# Substitutions in a minibinder against a bacterial DUF1214 protein

The target was a bacterial DUF1214 domain-containing protein.

Target sequence: MVGELFEFRNYGIPLAHHWSTQRTGAAFGTDYLMRTAVAKSNIFVNTANETTYYYQDLDDQGERLNGSRTYTMHFEAGQLPPVRGFWSLTVYNKHHFFHPNELDRFSLGTKNKNLAYGQDGSLTLTVGGEAPSDPALHANWLPAPDEEFTLYLRAYWPDTSIVEGSWQPPAVARS

Starting minibinder: SSLEERLQFARNEYKIHVLDYKTYYEDVKRDGELGSEETKQILRSMLREIMSIKVVIRILERELARQQ

Structure prediction before any mutation:
């Protein structure tokens, strides 16, 4: 029972590129104990229309994400997570703790005002244990531990394309 | 996964959500959008999520204390 409660993606809705999501938009995925605790608190949980979460444990080859590798996520022009509010991409280690790093950077998203865009309007984020050699790309780098890790993509106040599933996160591709 | 790992995860989620709320609040304030009903709904939604995480933390703390 405890092991099942810890495995956040086991009962999620599978998406392309090994992403998964939850219809209810719950912050804790499929963790039954934590979701039961919220229900007992008599607090309304946000619907998928208010918050949507995407979870990724695997790269585009189906292998466990590991910060010993470098990965990219490429958003074509106009294809950032379509939200009226806020989106963020967060790294958690295999125990779901933050990865301490010199940048104190645990997520990238709407709050990061200095992200570097391509001339075509696309955005490429880099995730990995090693800083990019090009300093111009450091703004787009999300440090990951030199071990297994998980990505969470959060969408606050998503557009209907997220809710209906026509927009999904891009692949987490090996560099 | 132990109760300790779940508790630490919930605490980290709390920190991120609080930071995201503060950042979004300052962005919309700077842009003059605090009076917008849509912005108010988004802020309330973010606060609801923060509040639910805080309740989960409290429940996990109680559960951990019972096991000791």
């Amino acid at each position: 029972m405890v092991g099942e409660l810890f495995e956040f993606r086991n009962y999620g809705i599978p998406l392309a590129h090994h992403w998964s999501t939850q219809r209810t938009g719950a912050a804790f995925g499929t963790d039954y104990l934590m979701r039961t605790a919220v229900a007992k608190s008599n607090i309304f949980v946000n619907t998928a229309n208010e918050t949507t979460y995407y979870y990724q444990d695997l790269d585009d080859q189906g292998e466990r994400l590991n910060g010993s590798r470098t990965y990219t996520m490429h958003f074509e022009a106009g294809q950032l997570p379509p939200v009226r509010g806020f989106w963020s991409l967060t790294v958690y280690n295999k125990h779901h703790f933050f990865h301490p790093n010199e940048l104190d950077r645990f997520s990238l998203g709407t709050k990061n005002k200095n992200l570097a865009y391509g001339q075509d309007g696309s955005l490429t984020l880099t995730v990995g244990g090693e800083a990019p050699s090009d300093p111009a790309l450091h703004a787009n780098w999300l440090p990951a531990p030199d071990e297994e890790f998980t990505l969470y993509l959060r969408a606050y106040w998503p557009d209907t394309s997220i809710v209906e599933g026509s927009w999904q996160p891009p692949a987490v591709a090996r560099s | 996964s132990s109760l300790e790992e779940r508790l630490q995860f919930a605490r980290n989620e709390y920190k991120i959500h609080v930071l995201d709320y503060k950042t979004y609040y300052e962005d919309v304030k700077r842009d003059g959008e605090l009076g917008s009903e849509e912005t108010k709904q988004i802020l309330r939604s973010m606060l609801r999520e923060i509040m639910s995480i805080k309740v989960v933390i409290r429940i996990l703390e109680r559960e951990l204390a019972r096991q000791q």

All structures and effects on binding below were computed from predictions of the interface, not measured.

## Trial 1: D20W and Q41Y

On the binder's first helix, Asp20 touched target Phe86 and formed salt bridges with Lys111 and Arg154. On its second, Gln41 rested against target Trp157. Introduced into the starting design, D20W and Q41Y produced a large loss in predicted binding.

No reliable pose emerged, and the pair was dropped. Replacing a small acid with a bulky ring beside two positive charges may have been costly, though neither substitution was tested alone.

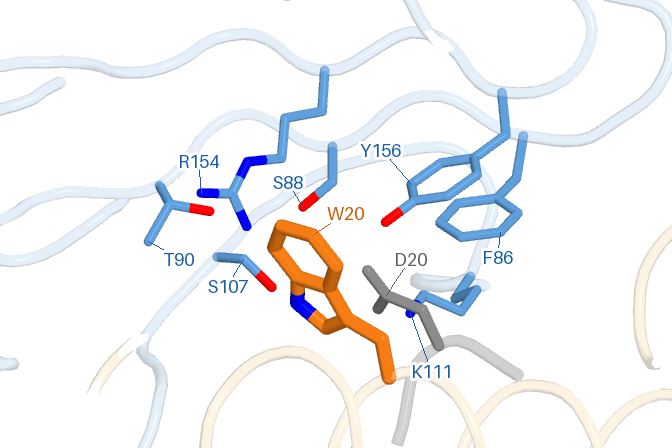
D20W near target Phe86, Lys111 and Arg154, with the old side chain gray, the new one orange and target residues blue. The close-ups each come from a single predicted structure, whose polar contacts are dashed; a bond that most other predictions lack is treated as absent in the text.

## Trial 2: E5L and Q41I

Binder Glu5 hydrogen-bonded to target His95 and touched Phe97, while binder Gln41 met target Trp157. Applied together, E5L and Q41I were predicted to be detrimental to binding.

The variant could not be placed with confidence and was set aside. Both substitutions removed polar groups, but there were no contacts to show which mattered.

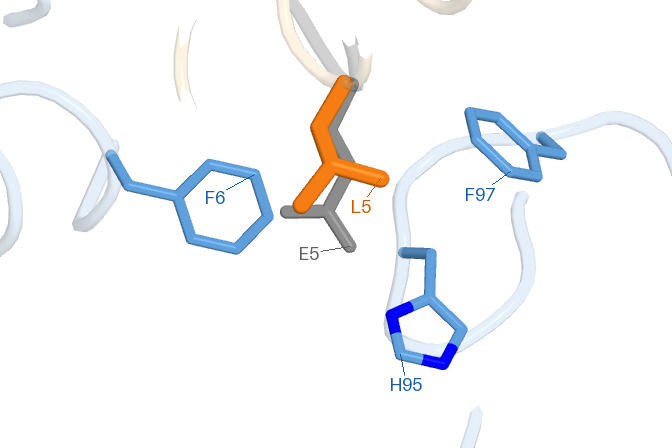
E5L laid onto the earlier pose, near target Phe6, His95 and Phe97.

## Trial 3: S1I and N12Y

Binder Ser1 had no steady partner, and binder Asn12 lay against target Phe98. When S1I and N12Y were applied, modelled binding weakened.

The pose was uncertain, and neither was kept. Since only position 12 had been in steady contact, crowding by the tyrosine is a reasonable guess.

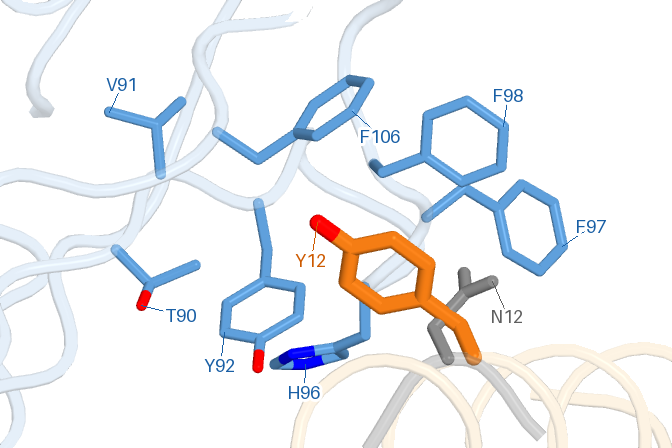
N12Y among target Tyr92, His96, Phe97 and Phe98.

## Trial 4: R6W

Binder Arg6 formed a salt bridge with target Asp31, hydrogen-bonded to the backbone of Val2, and touched Phe6, Leu33 and Met34. Set against R6W, the starting design remained the better predicted binder.

The variant had no dependable pose. Tryptophan offers nonpolar surface, but probably could not replace arginine's combination of charge, reach and hydrogen bonding.

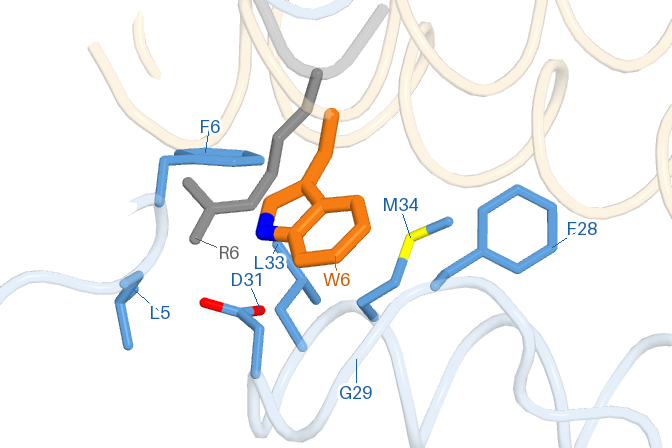
R6W beside target Phe6, Asp31, Leu33 and Met34.

## Trial 5: F9N

Binder Phe9 sat among the rings of target Phe28, Tyr92, His96 and Tyr152. In a word, the prediction for F9N was neutral.

The asparagine touched target His96 and Phe97. Elsewhere, hydrogen bonds to target His95 and Tyr53 disappeared, while binder Glu49 gained one to target Tyr156. Despite its many neighbours, the phenyl ring seemed dispensable, but with no gain the starting design stayed.

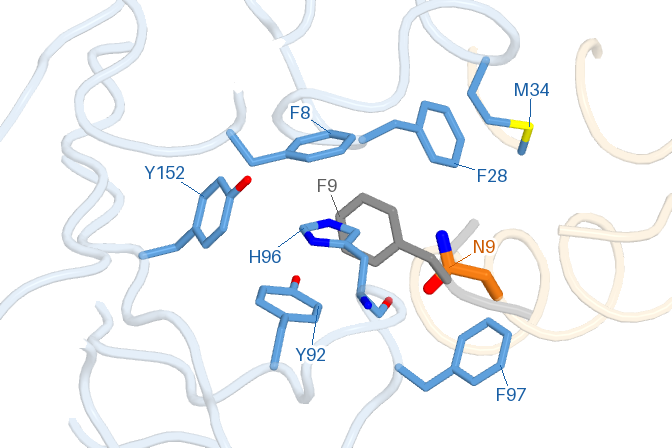
F9N among target Phe28, Tyr92, His96, Phe97 and Tyr152.

## Trial 6: F9Y and I42M

Binder Phe9 occupied that same aromatic cluster, and binder Ile42 touched target Arg84, Gly85 and Trp157. Introducing F9Y and I42M produced a loss in computed binding.

The pair was discarded. Without a trustworthy pose, the loss could not be traced to either the added hydroxyl or the longer, more flexible methionine.

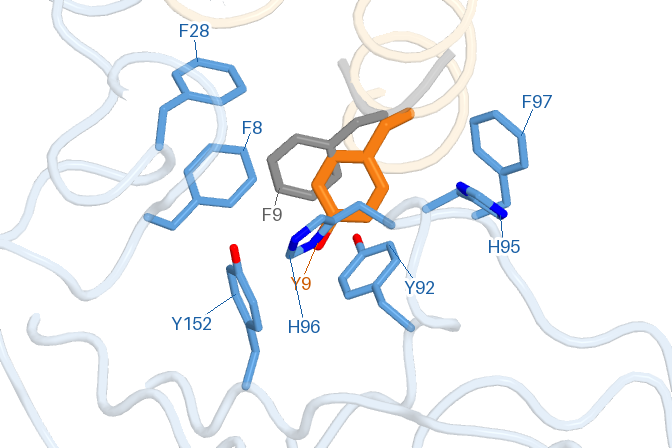
F9Y laid onto the earlier pose, near target Phe28, Tyr92, His96 and Tyr152.

## Trial 7: E5D and T23A

Binder Glu5 contacted target His95 and Phe97, and binder Thr23 leaned on target Lys111. Applied to this binder, E5D and T23A were predicted to be beneficial, and the variant became the current lead.

Asp5 kept the contact with target Phe97 but lost the hydrogen bond to His95. Ala23 touched target Phe86 as well as Lys111. Alanine favors helices and may have fitted more snugly, although the gain belongs to the pair.

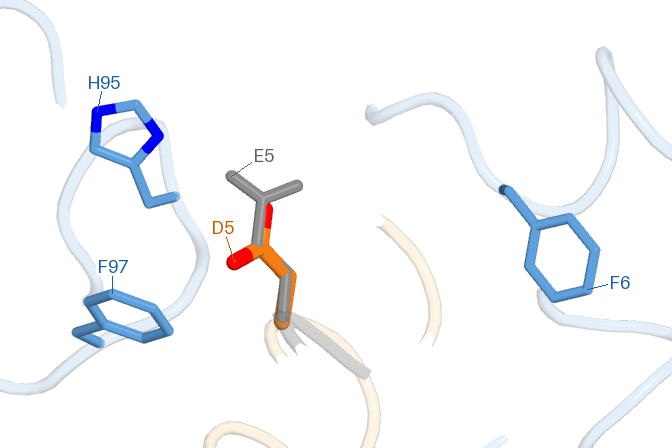
E5D beside target Phe6, His95 and Phe97.

## Trial 8: I16A

Midway along the first helix, binder Ile16 pressed against target Phe98 and Arg154. When I16A was applied, predicted binding strengthened greatly, making this the current lead.

Ala16 touched only target Phe98. Nearby, binder Asn12 and Glu13 gained hydrogen bonds to target His96, the former through its backbone, while some packing against target Tyr92, Phe97 and Phe98 was lost. The branched isoleucine may have been holding the helix away from these polar partners.

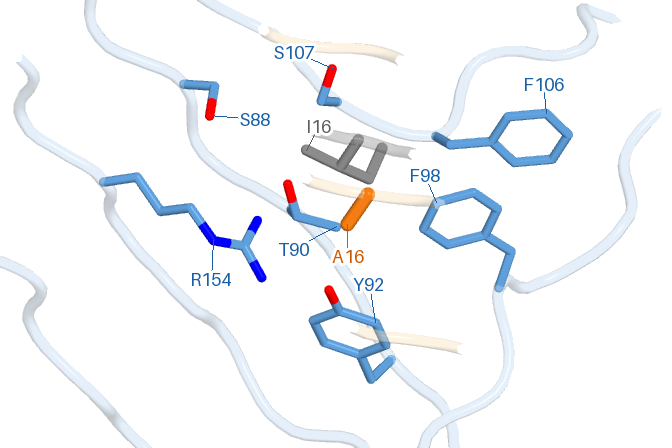
I16A near target Tyr92, Phe98 and Arg154.

## Trial 9: A16Q and R30K

Binder Ala16 touched target Phe98, and binder Arg30 sat near the like charge of target Lys113. Against A16Q and R30K, the current lead was by far the better predicted binder and was retained.

Gln16 hydrogen-bonded to target Ser107, and Lys30 found no steady partner. The recently gained hydrogen bonds to target His96 vanished, suggesting that renewed bulk at position 16 undid the improved fit.

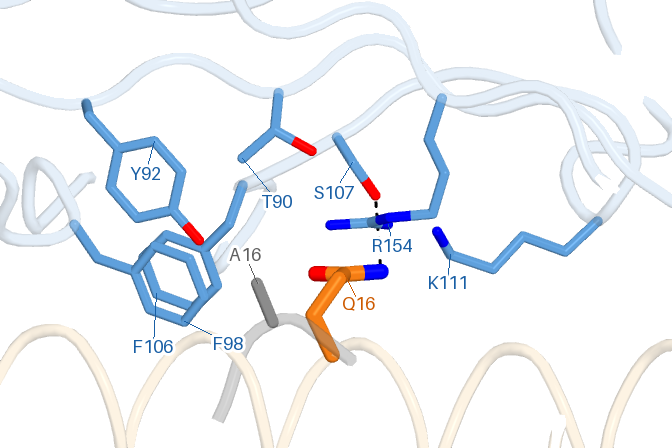
A16Q near target Phe98, Ser107 and Arg154.

## Trial 10: D20Y and S45T

In the current lead, Asp20 touched target Phe86 and hydrogen-bonded to Ser88 and Tyr156. Binder Ser45 touched target Glu50, with a hydrogen bond to Trp157 and a backbone one to Asn46. The one-word prediction for D20Y with S45T was worse.

Tyr20 kept the bond to target Ser88 but not Tyr156, and Thr45 lost the one to target Trp157. The binder shifted, perhaps to accommodate the tyrosine, and the pair was dropped.

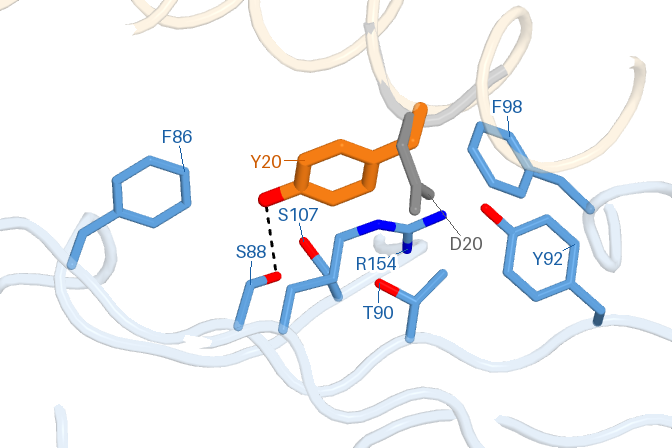
D20Y near target Phe86, Ser88 and Arg154, with the old binder laid onto the new pose.

## Trial 11: L19I

Binder Leu19 lay against target Phe98. Introduced into the current lead, L19I produced no net change in predicted binding.

Isoleucine touched the same ring, so this nonpolar contact seemed indifferent to where the side chain branched. Leucine stayed.

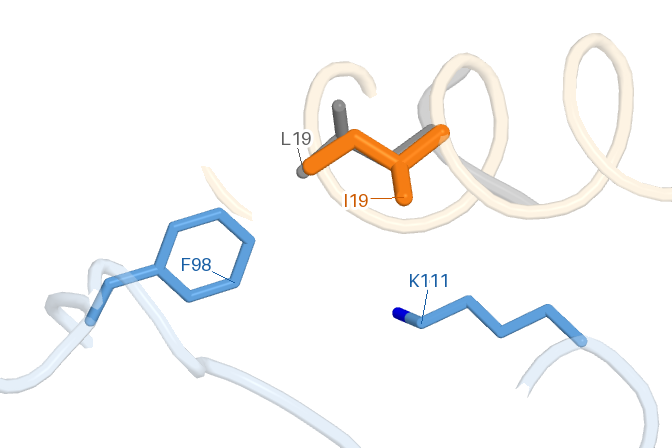
L19I beside target Phe98 and Lys111.

## Trial 12: S45Y

Binder Ser45 contacted target Asn46, Glu50 and Trp157. Applied to this binder, S45Y was predicted to be neutral.

Tyr45 kept the backbone hydrogen bond to target Asn46 and lay against Glu50 and Trp157. Packing may have made up for the lost hydrogen bond to the tryptophan. There was apparently room for a ring, but it was not adopted.

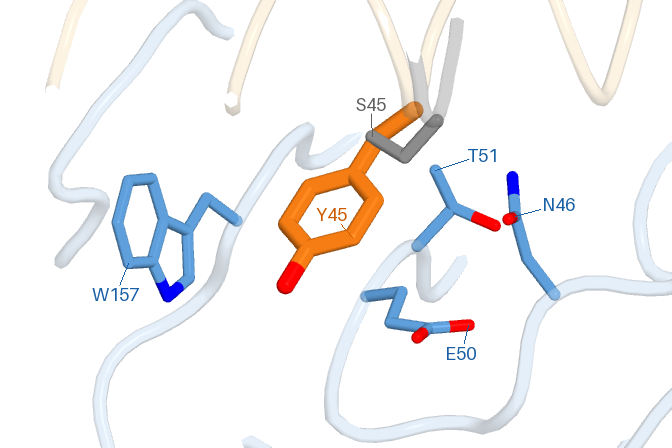
S45Y beside target Asn46, Glu50 and Trp157.

## Trial 13: I42V

Binder Ile42 rested on target Gly85 and Trp157. When I42V was applied, modelled binding persisted about unchanged.

Valine reached both partners, suggesting that isoleucine's extra carbon added little. The current lead was kept.

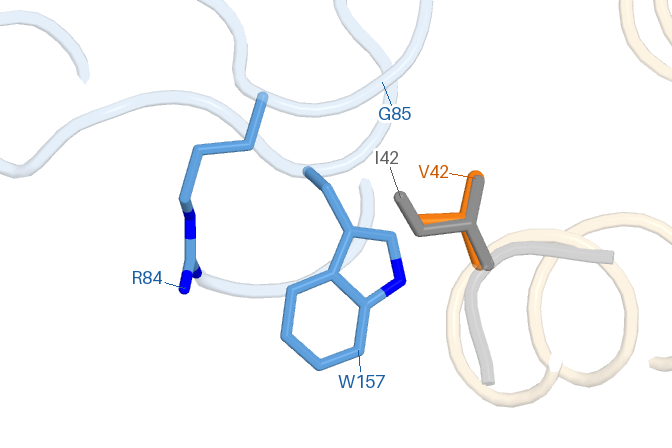
I42V near target Arg84, Gly85 and Trp157.

## Trial 14: A23D and R30E

Binder Ala23 touched target Phe86 and Lys111, while binder Arg30 remained near target Lys113. With A23D and R30E, the current lead was roughly matched as a predicted binder.

Asp23 kept both contacts and added a salt bridge to target Lys111, while Glu30 had no steady partner. Exposed charge pairs often barely repay the cost of shedding water, which may explain the tie. Neither substitution was carried forward.

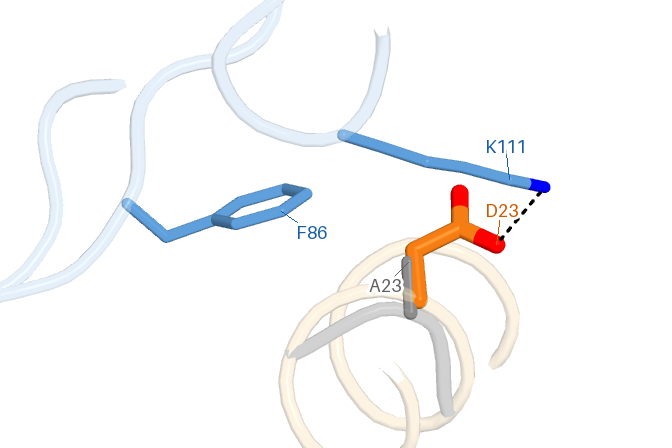
A23D beside target Phe86 and Lys111.

## Trial 15: N12S and D27M

Binder Asn12 hydrogen-bonded to the backbone of target His96 and touched Phe97. Binder Asp27 formed a salt bridge with target Lys113. Summed up in a word, the prediction for N12S with D27M was better, and both entered the current lead.

Ser12 preserved the backbone bond, and binder Gln8 gained one to the same residue. Met27 lay along target Thr110 and Lys113. A compact serine, nonpolar packing against the lysine's carbon chain, or both could have helped.

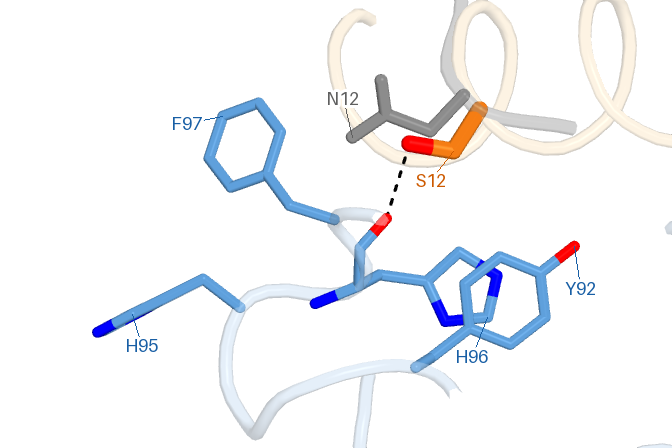
N12S near target Tyr92, His95, His96 and Phe97.

## Trial 16: A16Q and A23R

Binder Ala16 met target Phe98, and binder Ala23 met target Phe86 and Lys111. Introducing A16Q and A23R produced a large loss in computed binding.

The binder took a different pose, with Gln16 on target Phe97 and Arg23 on target Pro100 and Phe106. The original arrangement probably could not accommodate both long side chains, and the alanines stayed.

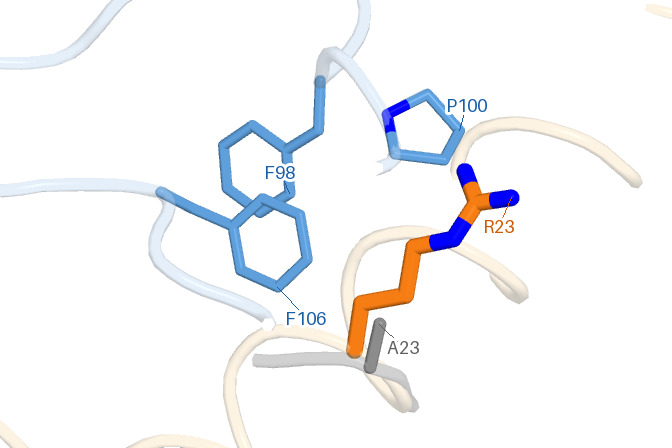
A23R near target Phe98, Pro100 and Phe106, with the old binder laid onto the new pose.

## Trial 17: S1V and E13F

Binder Ser1 only grazed target Val2. Binder Glu13 hydrogen-bonded to target Tyr92 and His96 and formed a salt bridge with Arg154. Applied together, S1V and E13F were predicted to be highly detrimental.

Val1 touched target Phe6, and Phe13 settled among target Ala27, Phe28, Tyr53 and Tyr152. That aromatic packing apparently could not replace the glutamate's polar network, though E13F was not tested alone. Both were rejected.

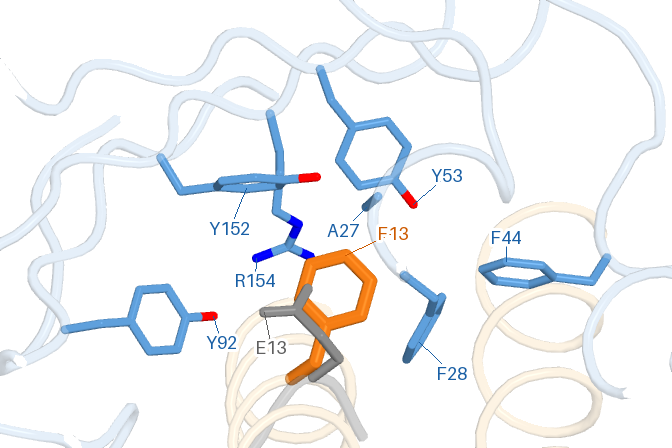
E13F among target Phe28, Tyr53, Tyr92, Tyr152 and Arg154.

## Trial 18: A23L and E38G

Binder Ala23 sat against target Phe86 and Lys111, and binder Glu38 formed a salt bridge with target Arg84. When A23L and E38G were applied, predicted binding weakened sharply.

The pose shifted, Leu23 touched only target Lys111, and Gly38 made no lasting contact. Leucine's bulk, the missing salt bridge and glycine's tendency to loosen helices could each have contributed. The current lead stood.

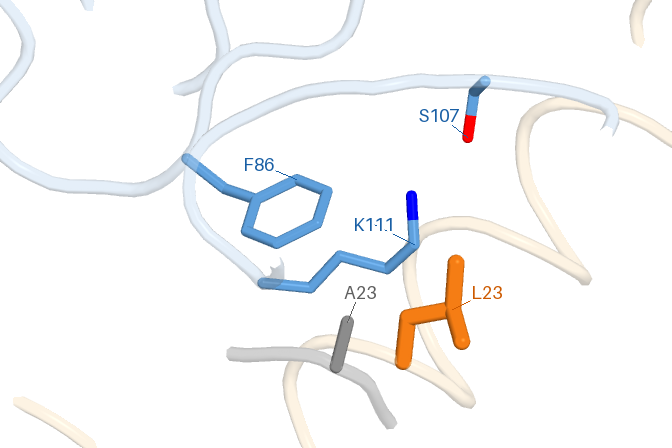
A23L near target Phe86, Ser107 and Lys111.

## The final design

The best design came from trial 15 and carried E5D, N12S, I16A, T23A and D27M. It had a confidently modelled interface and was predicted to bind far better than the start.

Final sequence: SSLEDRLQFARSEYKAHVLDYKAYYEMVKRDGELGSEETKQILRSMLREIMSIKVVIRILERELARQQ

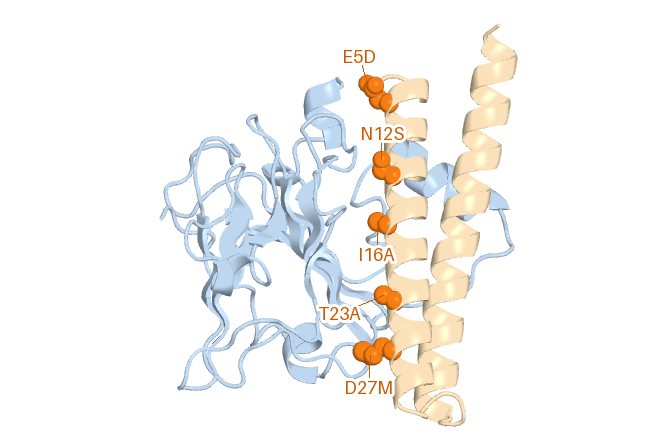
The final complex, with the target pale blue, the binder pale orange and side chains that differ from the start as orange spheres.

## What this target wants from a binder

The predictions favor a first helix that combines polar anchors with small side chains. Binder Arg6 paired with target Asp31, Glu13 with target Tyr92, His96 and Arg154, and Asp20 with target Ser88 and Tyr156. Alanine at position 16, facing target Phe98, was the only substitution to give a predicted gain alone. Aspartate at 5 with alanine at 23, and serine at 12 with methionine at 27, were favored as pairs.

On the second helix, the favored design placed Glu38 against target Arg84 and a branched nonpolar residue at 42 against target Trp157. Binder Glu49 hydrogen-bonded to target Thr51 and Tyr53, and binder Ile53 and Val56 covered target Phe28, though these were never varied. Binder positions 9, 19, 42 and 45 each tolerated a substitution without improving.

The predictions argue against aromatic rings in place of the charges at binder positions 6, 13 and 20, long side chains at 16 and 23, and glycine at 38, although most of that evidence came from paired substitutions.